A histidine flanked by two cysteines marks the site examined here, on the putative copper-exporting P-type ATPase A from Methanosarcinaceae (possibly one domain of it). The binder is an antibody Fv. All structures and binding outcomes here are computed, not measured.

Target: MTQEIININGMMCGHCQATVEKAIKAVKGVKNVKVDLEKKQAAVEYDDAATDMSKIKKAVTDAGYEVVV

Starting design: VH: EVQLVESGGGLVQPGGSLRLSCAASGFTRPIPIMHWVRQAPGKGLEWVASIHLRVGLIYYADSVKGRFTISADTSKNTAYLQMNSLRAEDTAVYYCARWGGDPSNNELEIYWGQGTLVTVSS VL: DIQMTQSPSSLSASVGDRVTITCRASQSVRTRLAWYQQKPGKAPKLLIYSASTLQSGVPSRFSGSRSGTDFTLTISSLQPEDFATYYCQQYWDLPLTFGQGTKVEIK

Predicted complex (target, then binder):
């Protein structure tokens, strides 16, 4: 299991938080996700045999939020 | 220029239905969430429903669950609120609202429509 | 649900007065709190977001502050155009909730 932090812009409210959590959790191989609106971060736990950060970051940008490099 | 325009309000009997529309224009990079907020005459503001325009995640206030349906047609930049089984306590001005601005430079704005009046009376 | 308790419910003031309106959240909303001004027949207008950030185009006589779950809107010198109803709103958690409003009337 791999654990990573993603920095995300554009999350304004609890609906944004719920959306990003849903989008990341829907990626096959993701085990856990926790969004912190104040830190502008998502903490993600995933199986790196099943997925990678590129797919997880794509789920965030597809939902309409910006991933910070 | 950013605009939100509601339509579809009117007078309806209890148990009746109305469909509200919120047409959006002029947004460049909006936060992809649309809200409906209502205000009964002489009362405060109450959130009704929200939809995430890309993911389709929807939330409703408990007072309207099962009776109201929020939806969107992104090709027309329009959100809808289908209101069924209307009650007297649903009488209000209904606003649509959307966050906008440029998140890359931390400029934020919330845009409101003008409101559309729904009156539920026998 | 996070309840927003706003006080006072109304006040009377004269042009030039300092006006203070308070809003208390029933649990932490961090800084995800907005202040709106609403005039009769009009949609709410955003004054302050993130508890203390003044919206572009809003006069500098408006300010917001936070102490824990207590939030304050201050108008340093009331102007004729400031007679309106003011609402706080939290956007930290669902359901989104508003204070009941404070009507500022001319004395």
């Amino acid at each position: 299991m791999t654990q990573e932090i993603i920095n995300i812009n554009g999350m304004m409210c609890g609906h944004c938080q719920a959306t990003v959590e849903k989008a990341i959790k829907a990626v096959k191989g993701v085990k856990n996700v926790k969004v912190d609106l104040e830190k502008k971060q998502a903490a993600v736990e995933y199986d790196d045999a099943a997925t990678d950060m590129s797919k997880i970051k794509k789920a965030v940008t597809d939902a309409g939020y910006e991933v910070v490099v | 220029e950013v605009q939100l325009v509601e339509s579809g309000g009117g007078l309806v009997q209890p148990g009746g239905s109305l469909r509200l529309s919120c047409a959006a224009s002029g947004f460049t990079r909006p936060i992809p969430i649309m809200h409906w907020v209502r205000q009964a005459p002489g009362k405060g503001l109450e959130w009704v429903a929200s939809i995430h325009l890309r993911v389709g995640l929807i939330y409703y206030a408990d007072s309207v669950k099962g009776r109201f349906t929020i939806s969107a047609d992104t090709s027309k930049n329009t959100a809808y609120l289908q209101m069924n089984s209307l009650r007297a306590e649903d009488t209000a001005v209904y606003y649509c609202a959307r966050w906008g601005g440029d998140p890359s430079n931390n400029e934020l704005e919330i845009y409101w429509g003008q409101g559309t009046l729904v009156t539920v009376s026998s | 649900d996070i309840q927003m308790t706003q006080s006072p419910s109304s006040l009377s003031a004269s042009v030039g007065d300092r006006v203070t309106i308070t809003c208390r959240a029933s649990q932490s909303v961090r800084t995800r709190l907005a202040w709106y001004q609403q005039k009769p027949g009009k949609a709410p207008k955003l004054l302050i977001y993130s508890a203390s950030t003044l919206q572009s185009g809003v006069p500098s006589r408006f300010s917001g502050s936070r102490s824990g779950t207590d939030f304050t809107l201050t108008i340093s010198s009331l102007q004729p155009e400031d007679f309106a109803t003011y609402y706080c709103q939290q956007y930290w958690d669902l359901p989104l909730t508003f204070g009941q409003g404070t009507k500022v009337e001319i004395k």

H: and L: mark the antibody's heavy and light chains, each numbered sequentially; unprefixed residues are the target's. Each step edits the best design so far, called the reference.

## Step 1: H:Tyr59 and H:Pro103

With glycine in place of H:Tyr59 and isoleucine in place of H:Pro103, does predicted binding go down?

Result: Yes, it goes down. In the reference, H:Tyr59 in CDR-H2 lies against helical His15 and Ala18, while H:Pro103 in CDR-H3 grazes Gly10. The variant has no reliable pose. Losing the aromatic ring or the rigid proline could be responsible.

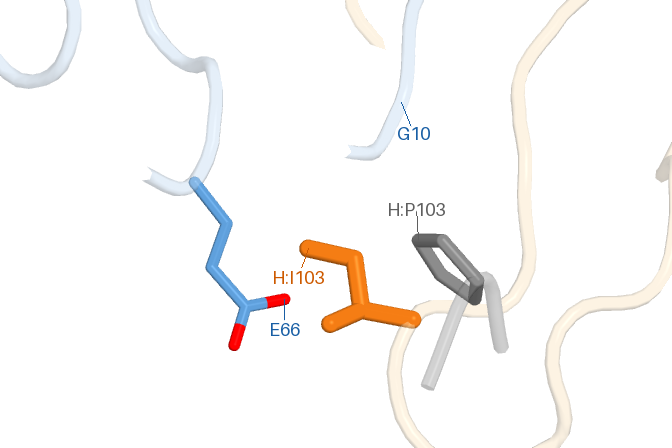
Isoleucine (orange) in place of H:Pro103 (gray), overlaid on the earlier pose, with target Gly10 and Glu66 (blue). Only one of the repeated predictions is pictured each time, with dashes for its possible hydrogen bonds; some don't hold up in repeat predictions, and the text doesn't count them.

## Step 2: H:Arg54 and L:Arg30

Would tyrosine in place of H:Arg54, with asparagine in place of L:Arg30, be expected to bind less well than the reference?

Result: Yes, less well. The arginines rest against Ala63 and Gly64, and against Glu38, respectively. The variant cannot be placed with confidence, so neither edit can be singled out.

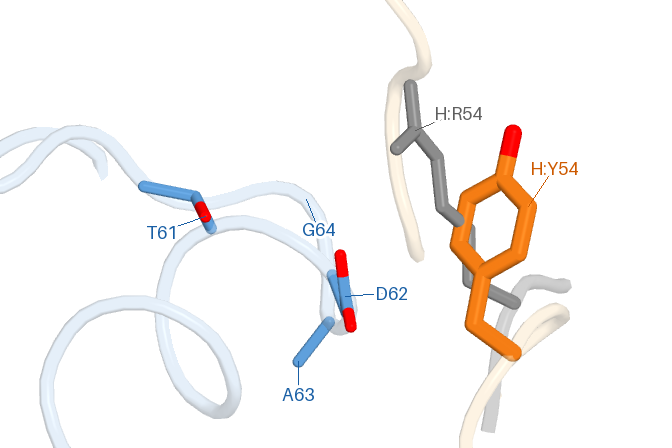
Tyrosine in place of H:Arg54, with Thr61, Asp62, Ala63 and Gly64.

## Step 3: H:Ser104

Gain, loss or no change from asparagine in place of H:Ser104?

Result: A predicted gain. The serine, in CDR-H3, has no steady contact, whereas the longer asparagine reaches Asn9 on a target strand, probably extending the interface. This variant becomes the reference.

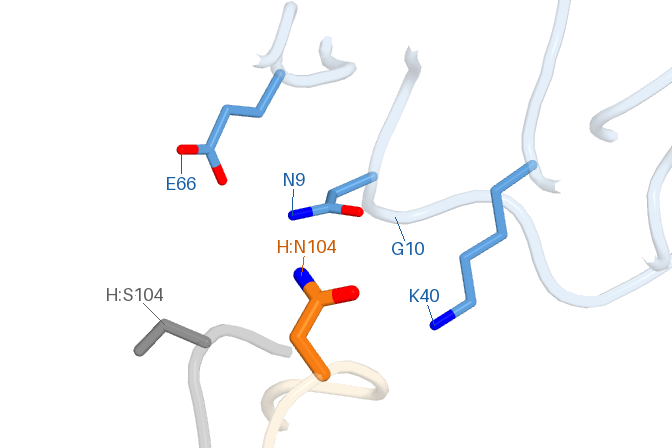
Asparagine in place of H:Ser104, the old binder overlaid on the new pose, with Asn9, Gly10, Lys40 and Glu66.

## Step 4: L:Tyr91

Hypothetically, would glutamate in place of L:Tyr91 make binding worse or better?

Result: Far worse, in the prediction. The tyrosine, in CDR-L3, covers Met12 and Cys13 on a target loop. This reference may depend on that cover, but the variant yields no trustworthy pose to confirm it.

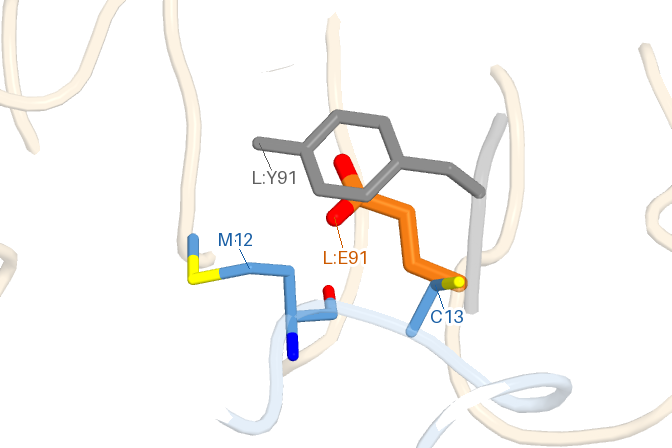
Glutamate in place of L:Tyr91, with Met12 and Cys13.

## Step 5: L:Arg32

Is tyrosine in place of L:Arg32 favourable or unfavourable for modelled binding?

Result: Unfavourable. The arginine, in CDR-L1, touches Met12, hydrogen-bonds to the Leu37 backbone and forms a salt bridge with Glu38. Tyrosine lies against Met12 and Cys13 instead, and the pose shifts. New contacts form, but H:Ile31 leaves Met12, H:Ile33 leaves Cys16 and H:His52 loses its hydrogen bond to Tyr65, which may explain the loss.

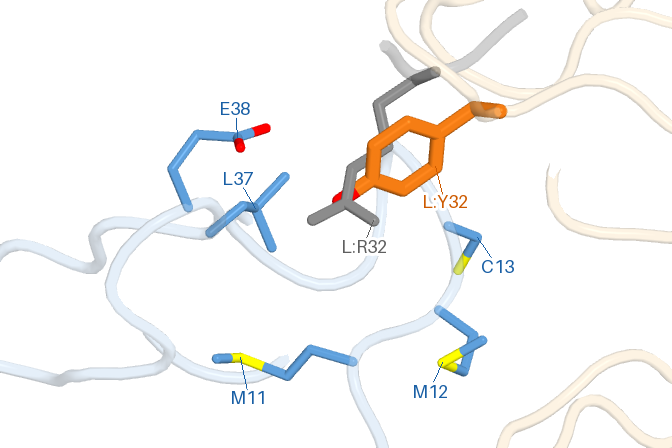
Tyrosine in place of L:Arg32, with Met12, Cys13, Leu37 and Glu38.

## Step 6: L:Arg32

With phenylalanine in place of L:Arg32, does predicted binding drop?

Result: No, it stays about level. The ring settles on Leu37 and Glu38, and L:Arg30 takes over the salt bridge, apparently compensating for the lost polar contacts. The reference keeps its arginine.

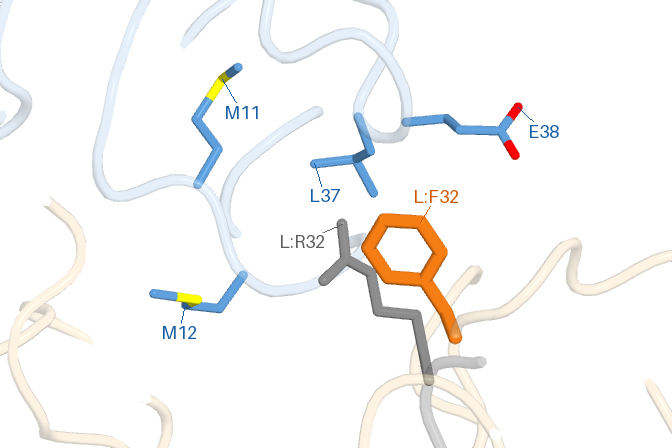
Phenylalanine in place of L:Arg32, with Met12, Leu37 and Glu38.

## Step 7: L:Arg32 and L:Tyr91

Would leucine in place of L:Arg32, with glutamate in place of L:Tyr91, be expected to bind less well?

Result: Yes, far less well. Both original residues touch Met12, and no dependable pose emerges without them. Glutamate alone has a similar effect in step 4, so this says little about leucine.

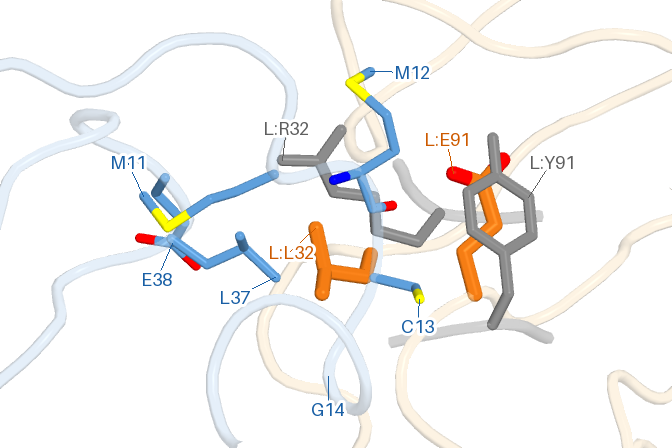
Leucine in place of L:Arg32 and glutamate in place of L:Tyr91, with Met12, Cys13, Leu37 and Glu38.

## Step 8: H:Leu57 and H:Leu108

Gain, loss or no change from valine in place of both H:Leu57 and H:Leu108?

Result: A predicted loss. H:Val57 keeps the backbone hydrogen bond to His15 and the Thr19 contact, but trades packing on His15 and Ala18 for Lys22. H:Val108 loses the leucine's hold on Met12. Other contacts rearrange, and one or both valines may be too short.

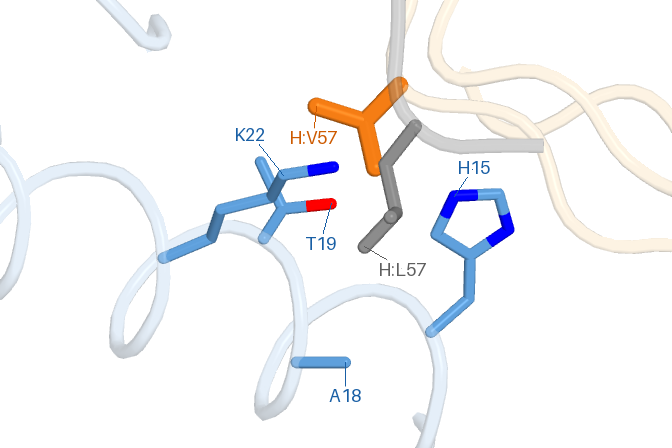
Valine in place of H:Leu57, with His15, Ala18, Thr19 and Lys22.

## Step 9: L:Arg32 and L:Leu94

Would leucine in place of L:Arg32, with methionine in place of L:Leu94, make binding worse or better?

Result: Better, as modelled. L:Leu32 gives up the arginine's polar bonds and nestles against Leu37 and Glu38. Flexible L:Met94 touches Gly14 as well as His15. H:Ser50 gains a hydrogen bond to His15 and the L:Thr31 backbone one to Glu38, while L:Trp92 loses its backbone bond to Gly14. The credit cannot be divided, and both edits enter the reference.

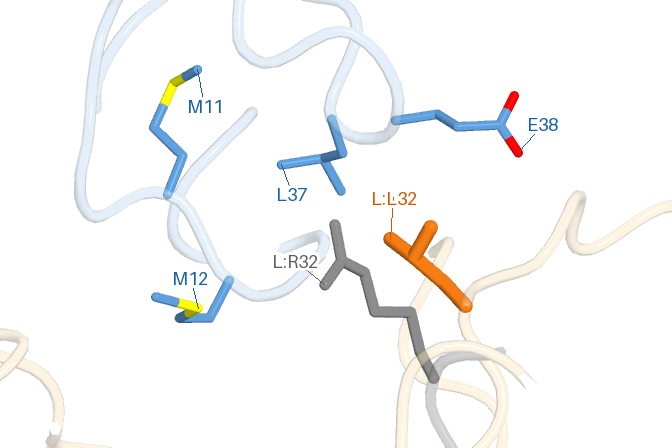
Leucine in place of L:Arg32, with Met12, Leu37 and Glu38.

## Step 10: H:Arg54

Is isoleucine in place of H:Arg54 favourable or unfavourable for predicted binding?

Result: Favourable. Isoleucine keeps the Ala63 contact and lets go of Gly64, while L:Thr31 gains packing on Glu38. A compact nonpolar group may suit the alanine, though contacts alone hardly explain the gain. The edit is carried forward.

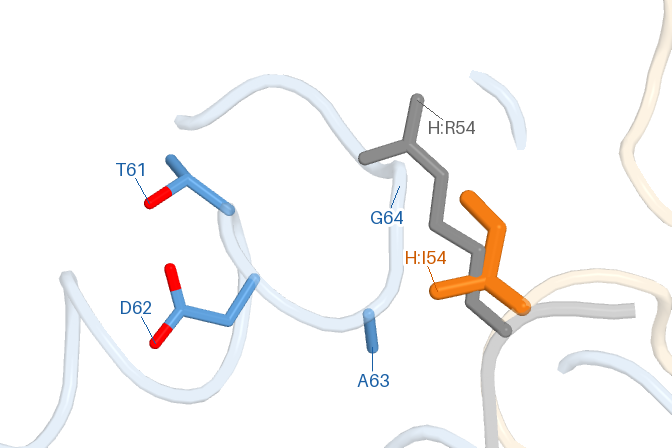
Isoleucine in place of H:Arg54, with Asp62, Ala63 and Gly64.

## Step 11: L:Tyr91

With glutamate in place of L:Tyr91 in the current reference, does predicted binding go down?

Result: No, it stays about level. Glutamate loses Met12 but retains Cys13 and the backbone hydrogen bond to Gly14, and H:Asn104 gains a bond to Glu66. The edits adopted since step 4 seem to make the tyrosine dispensable. The reference is unchanged.

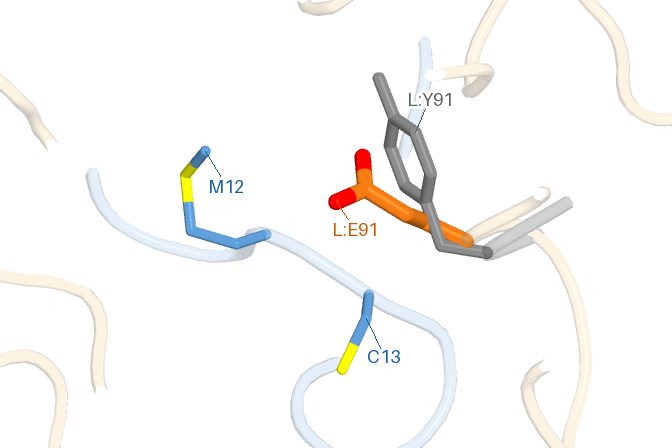
Glutamate in place of L:Tyr91, with Met12 and Cys13.

## Step 12: H:His35 and L:Tyr91

Would tyrosine in place of H:His35, with isoleucine in place of L:Tyr91, be expected to bind less well?

Result: No, it would bind better. H:His35 only brushes Cys13, whereas the larger tyrosine presses against it. L:Ile91 releases Met12 but keeps Cys13 and the Gly14 backbone bond. L:Leu96 also reaches Cys13, and H:Asn104 bonds to Glu66. Enclosing the cysteine plausibly helps, and both edits join the reference.

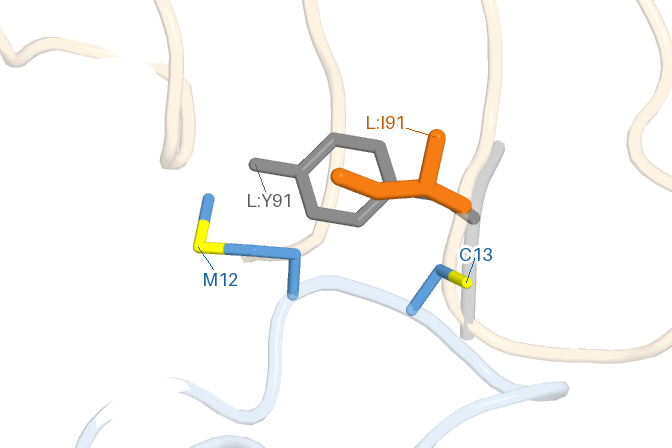
Isoleucine in place of L:Tyr91, with Met12 and Cys13.

## Step 13: H:Ile33

Gain, loss or no change from glutamate in place of H:Ile33?

Result: A large predicted loss. Like the isoleucine in CDR-H1, glutamate lies against His15 and Cys16, and it adds a hydrogen bond to the Cys16 backbone. H:Asn104 loses its bond to Asn9. Burying a charge probably costs more than the new bond repays.

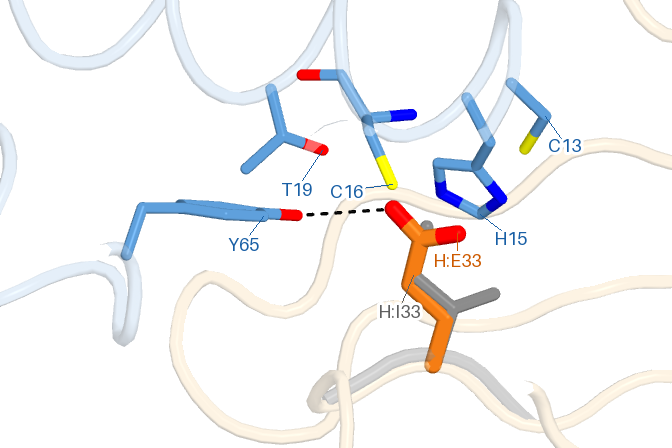
Glutamate in place of H:Ile33, with Cys13, His15, Cys16 and Tyr65.

## Step 14: H:Leu108 and L:Met94

Would glycine in place of H:Leu108, with aspartate in place of L:Met94, make modelled binding worse or better?

Result: Far worse. Glycine scarcely reaches Met12, which the leucine covers. Aspartate swaps packing on Gly14 and His15 for a hydrogen bond to His15. H:Leu57 also loses His15, and H:Tyr59 loses Ala18. Lost nonpolar packing likely outweighs the gains, which include a salt bridge from H:Glu107 to Lys40.

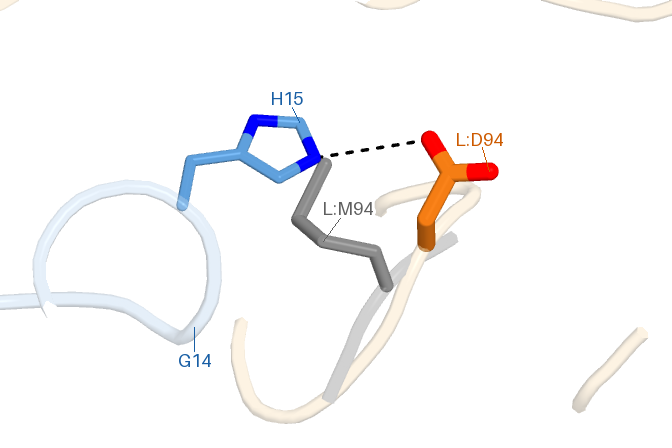
Aspartate in place of L:Met94, with Gly14 and His15.

## Step 15: H:Ile31 and L:Met94

Is tyrosine in place of H:Ile31, with alanine in place of L:Met94, favourable or unfavourable for predicted binding?

Result: Strongly unfavourable. H:Ile31 fits against Gly10 and Met12, and L:Met94 against Gly14 and His15. Crowding at the first spot or a gap at the second could be the cause, but no credible pose is available to tell.

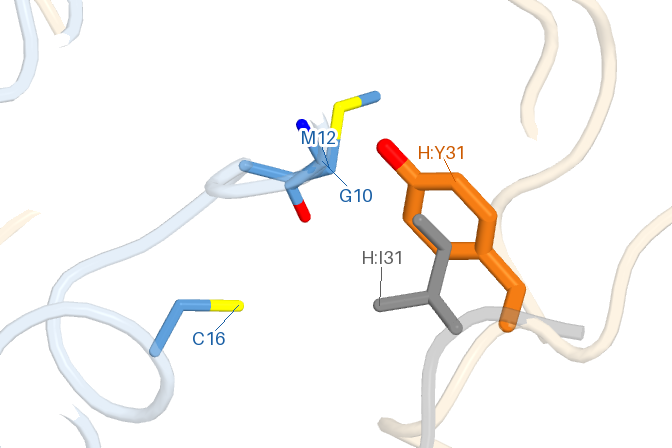
Tyrosine in place of H:Ile31, with Gly10, Met12 and Cys16.

## The design and its target

The best design is the reference from step 12, predicted to bind far better than the start, with a confidently modelled interface. Its edits give it H:Tyr35, H:Ile54, H:Asn104, L:Leu32, L:Ile91 and L:Met94.

Final design: VH: EVQLVESGGGLVQPGGSLRLSCAASGFTRPIPIMYWVRQAPGKGLEWVASIHLIVGLIYYADSVKGRFTISADTSKNTAYLQMNSLRAEDTAVYYCARWGGDPNNNELEIYWGQGTLVTVSS VL: DIQMTQSPSSLSASVGDRVTITCRASQSVRTLLAWYQQKPGKAPKLLIYSASTLQSGVPSRFSGSRSGTDFTLTISSLQPEDFATYYCQQIWDMPLTFGQGTKVEIK

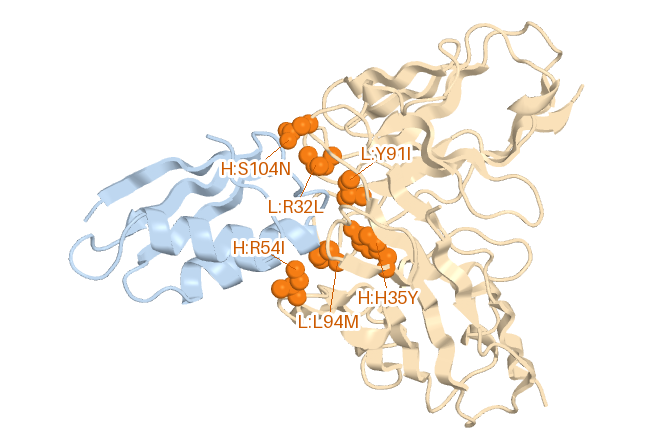
The final complex, target pale blue and binder pale orange, with side chains that differ from the start as orange spheres.

The predictions favour largely nonpolar cover from Met12 to Cys16: H:Ile31 and H:Leu108 on Met12, H:Tyr35 and L:Ile91 on Cys13, and H:Ile33, H:Leu57, H:Tyr59 and L:Met94 around His15. On the flanks, they favour aliphatic H:Ile54 against Ala63 and L:Leu32 against Leu37. Polar partners suit the rim, with H:Asn104 bonding to Asn9 and Glu66, H:Arg29 pairing with Glu66 and L:Arg30 with Glu38.

They disfavour glutamate at H:33 and tyrosine at L:32, and, on the evidence of paired edits only, shortening the side chains over Met12 and His15. Glutamate at L:91 is tolerated in one setting and costly in another. Above all, they favour keeping close packing in the core over trading it for a hydrogen bond.